# Fitting a Helical Minibinder to Ribosome-Binding Factor A

A methionine sits on a loop of ribosome-binding factor A from Eubacteriales, offering a flexible, greasy side chain. The surrounding site includes small polar residues on strands and a helical stretch rich in isoleucine and leucine. What should a 69-residue minibinder place against it?

Target sequence: MANHRQERINEDAKRAISEIVRELKDPRIPTMCTVTAVHITPDLKFAKVFVSILDSQEVQQKAIKALVSASGYVRRELAHKIDLRNTPQINFVLDNSIEHGTHIAKLINQVCKDSDE

Starting binder: MSEEDKKQLAKLIKHLFDFLKDNPDPSEKVLRKMRRIVRALRKIAARENKKELRRLDRIIDRRLRRKQD

Modelled complex:
Amino acid sequence: MANHRQERINEDAKRAISEIVRELKDPRIPTMCTVTAVHITPDLKFAKVFVSILDSQEVQQKAIKALVSASGYVRRELAHKIDLRNTPQINFVLDNSIEHGTHIAKLINQVCKDSDE
Amino acid sequence: MSEEDKKQLAKLIKHLFDFLKDNPDPSEKVLRKMRRIVRALRKIAARENKKELRRLDRIIDRRLRRKQD
Repeated sequence: MANHRQERINEDAKRAISEIVRELKDPRIPTMCTVTAVHITPDLKFAKVFVSILDSQEVQQKAIKALVSASGYVRRELAHKIDLRNTPQINFVLDNSIEHGTHIAKLINQVCKDSDE
Repeated sequence: MSEEDKKQLAKLIKHLFDFLKDNPDPSEKVLRKMRRIVRALRKIAARENKKELRRLDRIIDRRLRRKQD
């Protein structure tokens, strides 16, 4: 019954985190990187941040490492952008968990590697 | 095309549309990469997905032409 507050917190965090990620200057993070969902625990201690990266698998792996290394910075910036009593620890995960081993994943890998001519 | 491939394609198409909504002015380099992805997907897509991919291609092409102006 009281899910509207949690949904609002998740949506506010998603918007704020999307802005923060878009401004990151780490070259390992490609431009085609989208925050697709944020799930914050009810006690506000943890936020799982789902990220879709439309690039080769190698770039996806490097990007997620860069995002993880930036999670402290993202947490600090989030505290400035939204008014939460506790700012959650940020845990970045790839939203591509169901894309393994498909023709589409292989096609994206090939197209994205060719673009770096 | 397997059912898993169809699900991934539909999700990928949605992510491409969402990206264009969230990023109204992507760089020429990004637009060219998106165009290559869309055109490669069109070669393997089912007929219904080809309509959406063709729409994406038109949007990307229009934005690329504006960069020349």

All structures and binding outcomes here come from computation, and none is measured. Mutations are always in the binder, and each mutant is built from and compared with the reference, the best design so far.

## Asp5Met, Leu9Phe, Lys33Thr

Problem: After these mutations, how well does the binder bind?

Solution: Less well, the prediction says. Threonine cannot replace Lys33's salt bridge to target Asp55, a plausible cost, but the mutant cannot be reliably positioned, so the cause stays open.

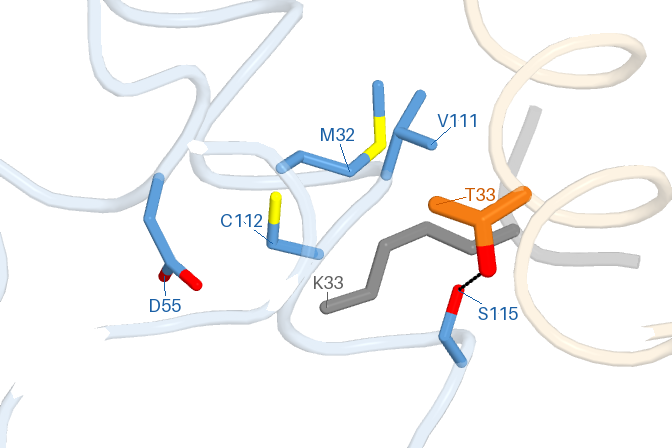
Lys33Thr near target Met32, Asp55 and Cys112, with the old side chain gray, the new one orange and target residues blue. Throughout, dashed lines are the polar contacts of just the one model drawn; the description keeps to bonds found in a majority of the models.

## Asp22Asn, Ile37Asn

Problem: How does this pair alter the interaction?

Solution: The predicted interaction is diminished. Binder Ile37 grazes target Met32, Leu54 and Val111, greasy surroundings that may disfavor asparagine. No dependable structure is available to confirm this.

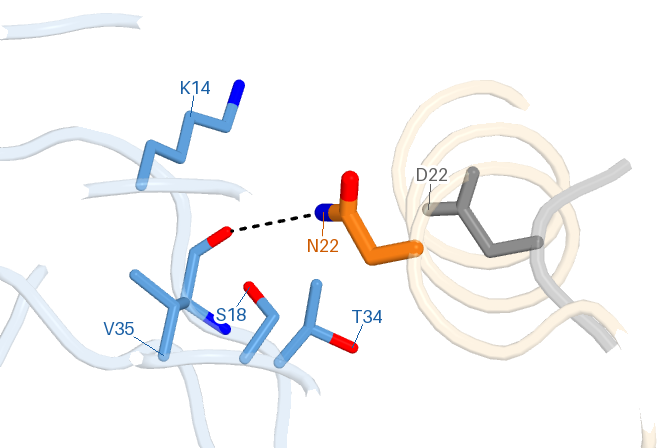
Asp22Asn near target Lys14, Ser18 and Thr34.

## Leu9Val, Arg36Gln

Problem: We need a binder at least as good as the reference. Does this mutant qualify?

Solution: Yes, as a predicted match. Val9 settles against target Ile104, while Gln36 only skims target Ser115, where arginine rested. Ties are not carried forward.

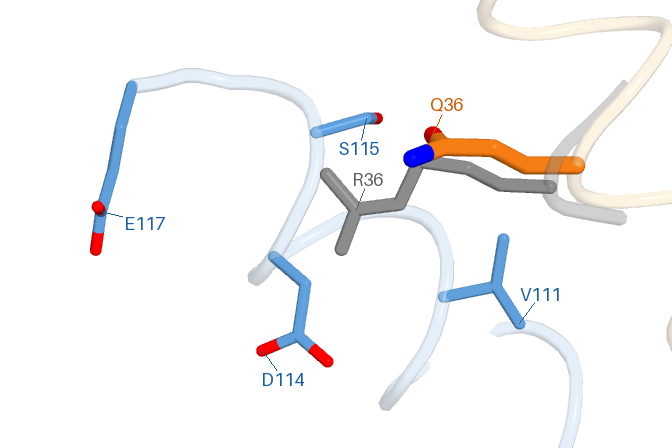
Arg36Gln near target Val111 and Ser115.

## His15Glu, Val30Ile

Problem: How well does the binder hold on now?

Solution: About as well as before, by prediction. Glu15 keeps histidine's hydrogen bond to target Ser52, though near the similarly negative target Asp95. Ile30 preserves valine's contacts with target Thr31 and Met32.

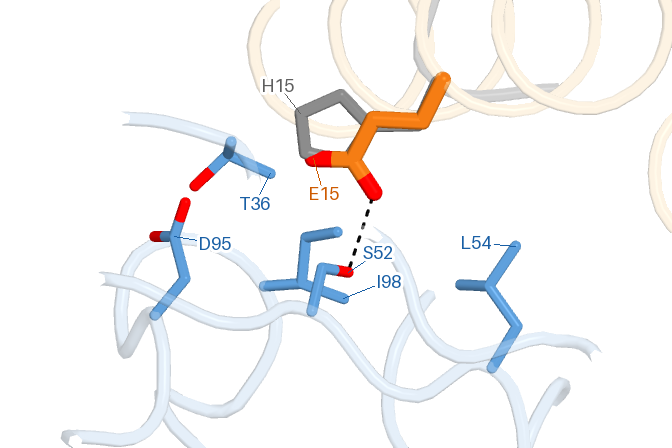
His15Glu near target Ser52 and Asp95.

## Asp5Glu, Leu16Ile, Arg36Phe

Problem: What do these mutations do to the interaction?

Solution: Its computed strength hardly moves. Ile16 still meets target Leu54, and position 36 trades target Ser115 for Val111, while Glu5 loosens its contact with target Ile104.

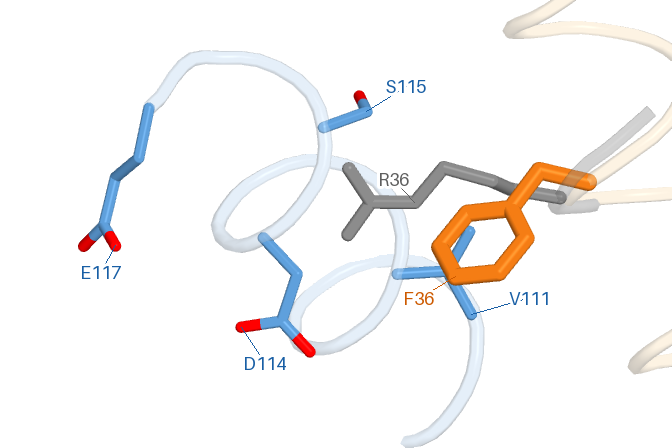
Arg36Phe near target Val111 and Ser115.

## Asp22Trp, Arg36Met

Problem: Does this mutant meet the reference's standard?

Solution: Yes, it is expected to draw level. Trp22 reaches target Arg15, and Met36 adds target Val111 while keeping Ser115. Extra contact need not bring improvement.

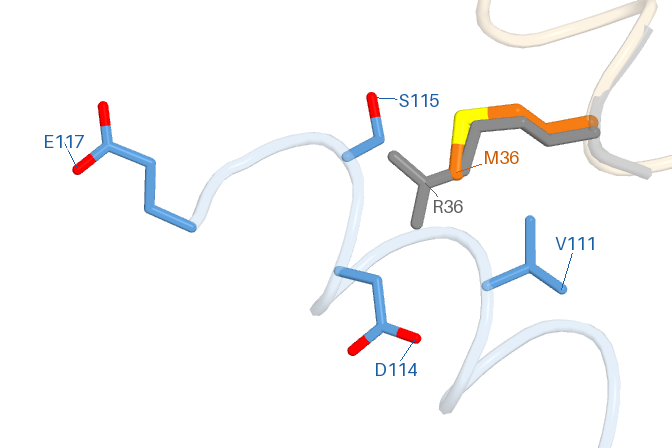
Arg36Met near target Val111 and Ser115.

## Gln8Asn, Asn23Gly, Ala40Val

Problem: How well does this mutant bind?

Solution: Much as before, the model suggests. Position 8 moves from target Ile98 and Thr102 to Ile104, and Val40 stays on target Leu107. Binder Phe19 gains target Arg22, perhaps offsetting Lys33's lost bridge to target Asp55.

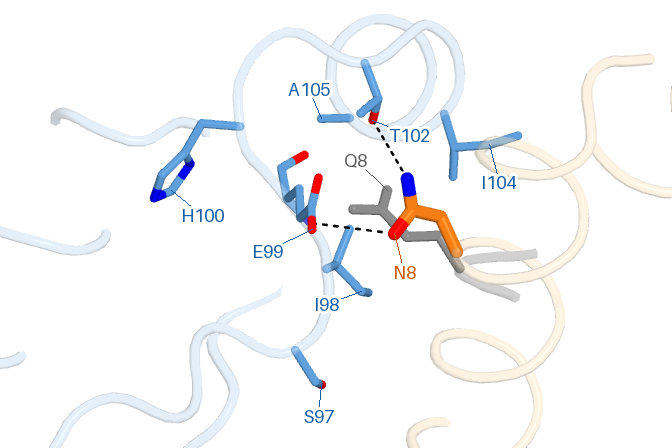
Gln8Asn near target Ile98, Thr102 and Ile104.

## Leu12Lys, Asp22Asn, Asn23Gln

Problem: How does the interaction respond?

Solution: It is essentially unaltered in the prediction. Lys12 keeps leucine's contacts with target Leu54 and Ile108, presumably through its hydrocarbon stem, and pairs with target Glu99. Binder Gln8 loses its hydrogen bond to target Thr102.

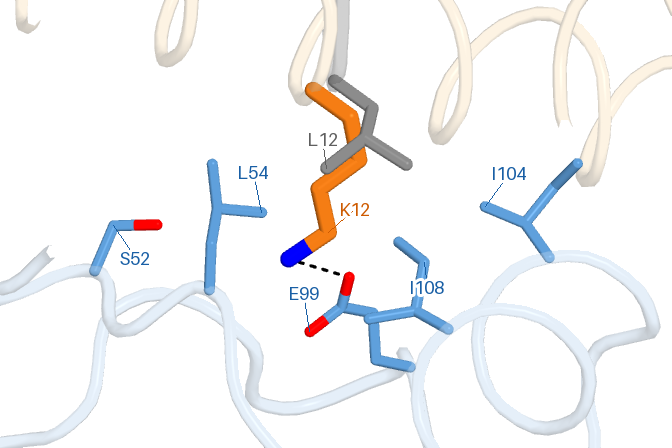
Leu12Lys near target Leu54, Glu99 and Ile108.

## Asp5Gly, Lys11Glu, His15Arg

Problem: Is this mutant at least the reference's equal?

Solution: Yes, they are modelled as comparable. Arg15 forms a salt bridge with target Asp95, but Gly5 largely releases target Ile104. Position 11 has no steady partner before or after.

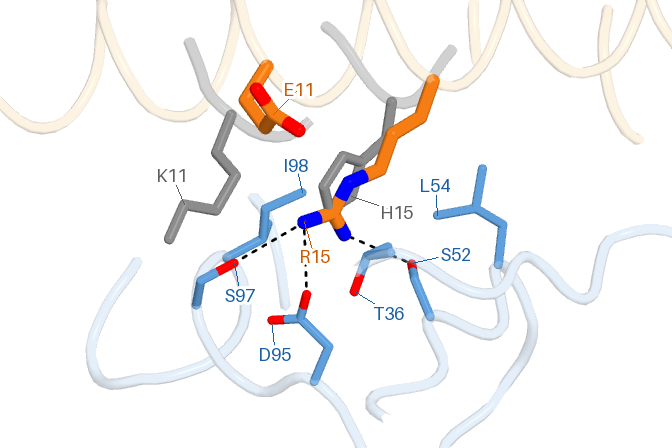
His15Arg and Lys11Glu with target Ser52, Asp95 and Ser97.

## Leu9Asn, Lys11Glu

Problem: After this pair, how good is binding?

Solution: Predicted binding is poorer, and the complex cannot be placed with confidence. Lys11Glu is tolerated in the previous mutant, so suspicion falls on Asn9, a polar replacement for the leucine beside target Ile104.

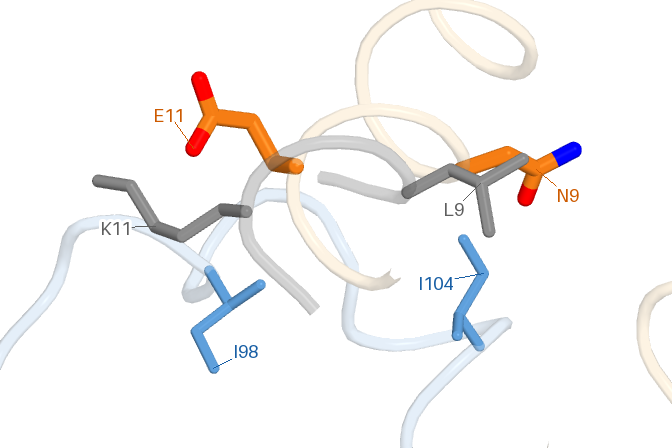
Lys11Glu and Leu9Asn with target Ile98 and Ile104.

## Gln8Ala, His15Leu

Problem: How do these mutations alter the interaction?

Solution: The predicted interaction is greatly enhanced, and this mutant becomes the reference. The old side chains' hydrogen bonds to target Thr102 and Ser52 disappear. Instead, Ala8 nestles against target Ile98 and Ile104, Leu15 meets target Thr34, and binder Asp5 gains hydrogen bonds to the target backbone at Thr102 and His103. A trimmer, greasier face may seat the first helix better, though neither mutation is tested alone.

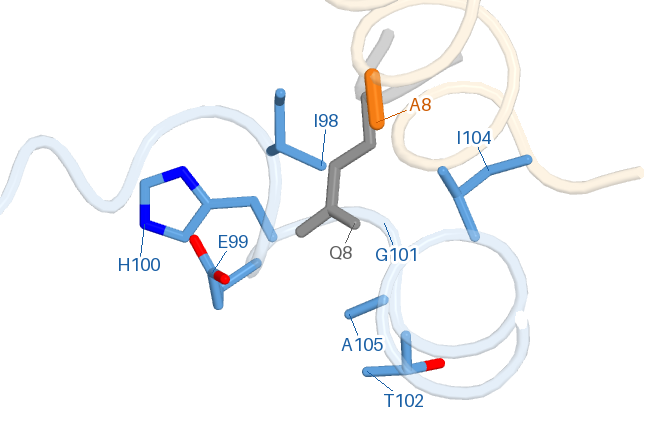
Gln8Ala near target Ile98, Thr102 and Ile104.

## Met34Trp, Ala40Ile

Problem: Does this mutant clear the new bar?

Solution: No, it is predicted to fall far short. Trp34 keeps target Met32 and adds Leu54, and Ile40 stays on target Leu107. However, binder Phe19 loses target Met32 and binder Ile37 loses target Ile108, suggesting that the added bulk displaces neighbors.

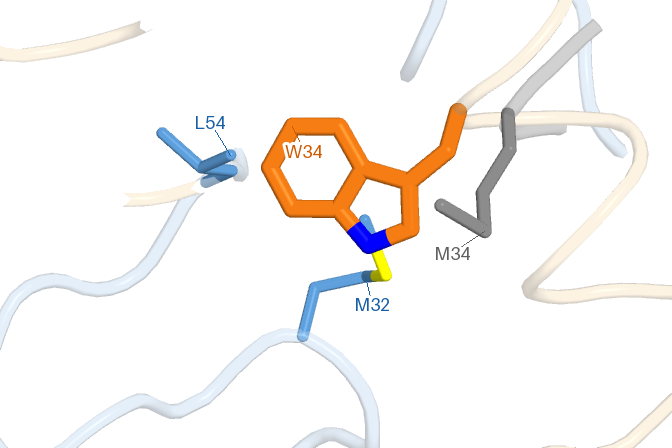
Met34Trp near target Met32 and Leu54.

## Lys11Arg, Leu12Val

Problem: How well does the binder bind with these mutations?

Solution: Better, by prediction, so both join the reference. Their partners are unchanged: target Ser97 for Arg11, and target Leu54, Ile98 and Ile108 for Val12. The benefit may be indirect, as binder Lys33 gains target Met32 and a salt bridge to Asp116, and binder Leu41 reaches target Ile104.

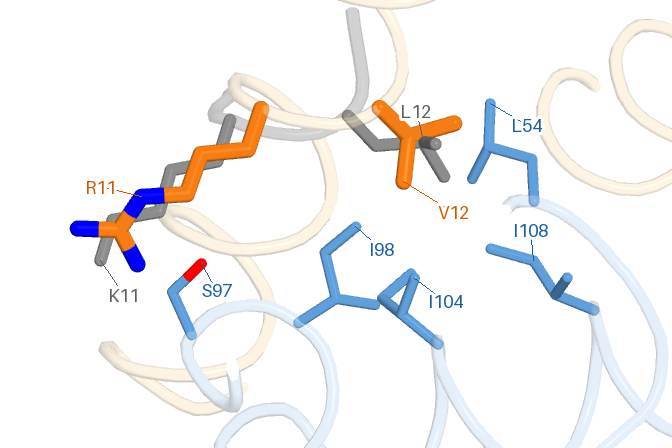
Leu12Val and Lys11Arg with target Leu54, Ser97, Ile98 and Ile108.

## Lys33Asp, Arg36His, Ile44Trp

Problem: What happens to the interaction here?

Solution: It is sharply diminished in the model. Asp33 forfeits lysine's salt bridges to target Asp55 and Asp116, making charge reversal a likely cause. His36 hydrogen-bonds to target Ser115. Trp44 reaches target Ile104 while binder Leu41 loses it, so crowding may contribute.

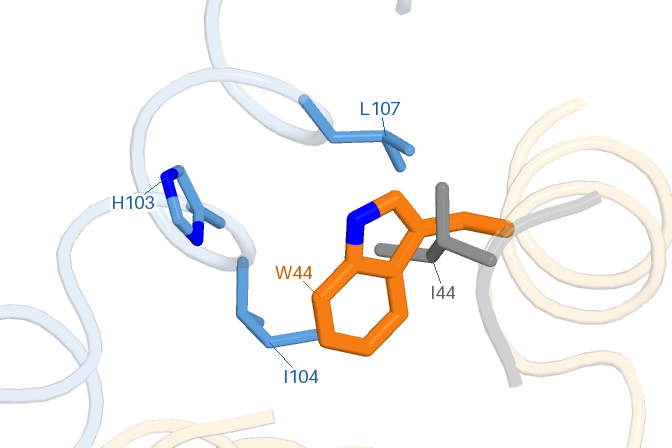
Ile44Trp near target His103, Ile104 and Leu107.

## Asp18Ile, Met34Ser, Ile44Val

Problem: Does this mutant measure up to the reference?

Solution: Yes, it surpasses it in predicted binding and takes its place. Ile18 rests on target Thr34, where aspartate had no steady contact, and binder Asp22 gains a salt bridge to target Arg22. Ser34 retains target Met32, while Val44 eases away from target His103 and Leu107. The new contacts may explain the gain, but the credit cannot be divided.

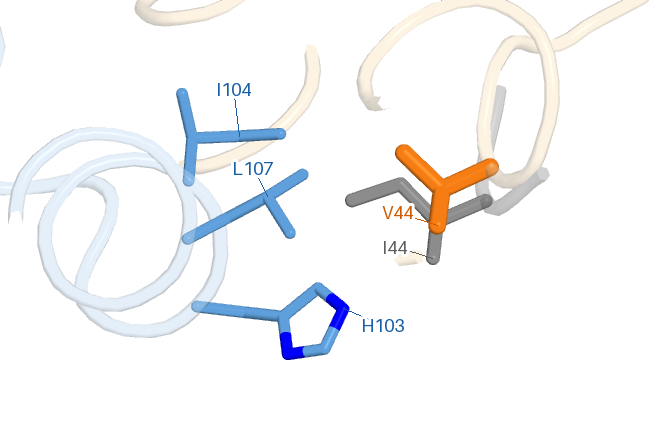
Ile44Val near target His103, Ile104 and Leu107.

## Arg11Tyr, Val12Ile

Problem: After these mutations, how does binding compare?

Solution: It is expected to be similar, so the reference stands. Position 11 switches its hydrogen bond from target Ser97 to Asp95, and Ile12 keeps valine's partners, while binder Ile18 loses target Thr34.

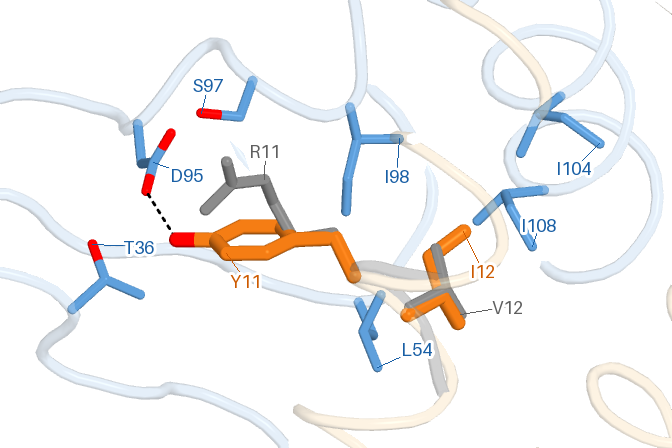
Arg11Tyr and Val12Ile with target Leu54, Asp95, Ser97 and Ile98.

## Ile37Met, Ala40Pro

Problem: How does this pair change the interaction?

Solution: The computed interaction is much weaker. Position 37 shifts from target Cys112 to Leu54 and Ile108, and binder Lys33 and Ser34 both lose target Met32. Pro40 still meets target Leu107, but proline lacks the backbone hydrogen a helix uses and may distort the second helix. Either mutation could be responsible.

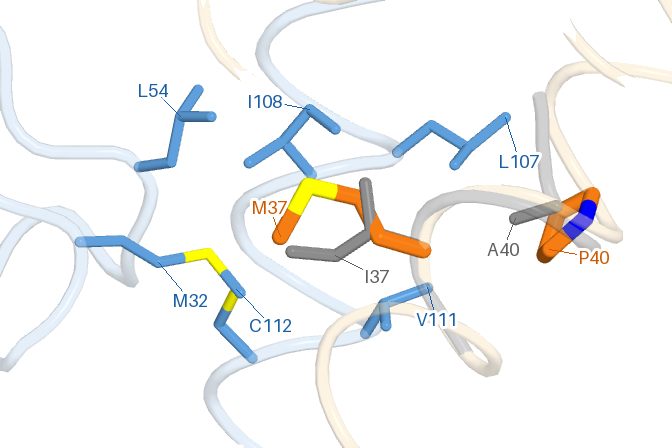
Ile37Met and Ala40Pro with target Met32, Leu54, Leu107 and Cys112.

## What does this target want?

The best design carries Gln8Ala, Lys11Arg, Leu12Val, His15Leu, Asp18Ile, Met34Ser and Ile44Val, and is predicted to bind far better than the starting binder.

Final binder: MSEEDKKALARVIKLLFIFLKDNPDPSEKVLRKSRRIVRALRKVAARENKKELRRLDRIIDRRLRRKQD

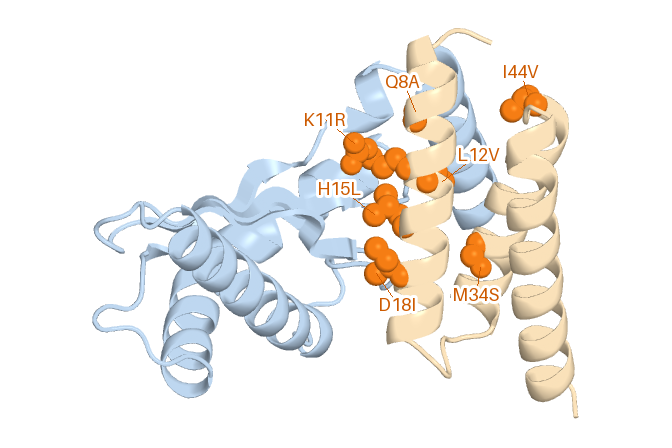
The final complex, with the target pale blue, the binder pale orange and side chains that differ from the start as orange spheres.

On the binder's first helix, the predictions favor a nonpolar face: small Ala8 against target Ile98 and Ile104, leucine or valine at 9, valine or isoleucine at 12 against target Leu54 and Ile108, Leu15 and Ile18 over target Thr34, and Phe19 on target Met32. Aspartates flank this face, with Asp5 bonding to the target backbone and Asp22 pairing with target Arg22.

On the second helix, they favor positive Lys33 by target Asp55 and Asp116, hydrophobic Ile37 at target Cys112, and modest side chains at 34, 40 and 44. Binder positions 11 and 36 accept varied chemistry.

The predictions argue against asparagine at 9 or 37, losing the positive charge at 33, tryptophan at 34 or 44, and isoleucine or proline at 40. Each warning is an inference, since every one of those mutations comes with others.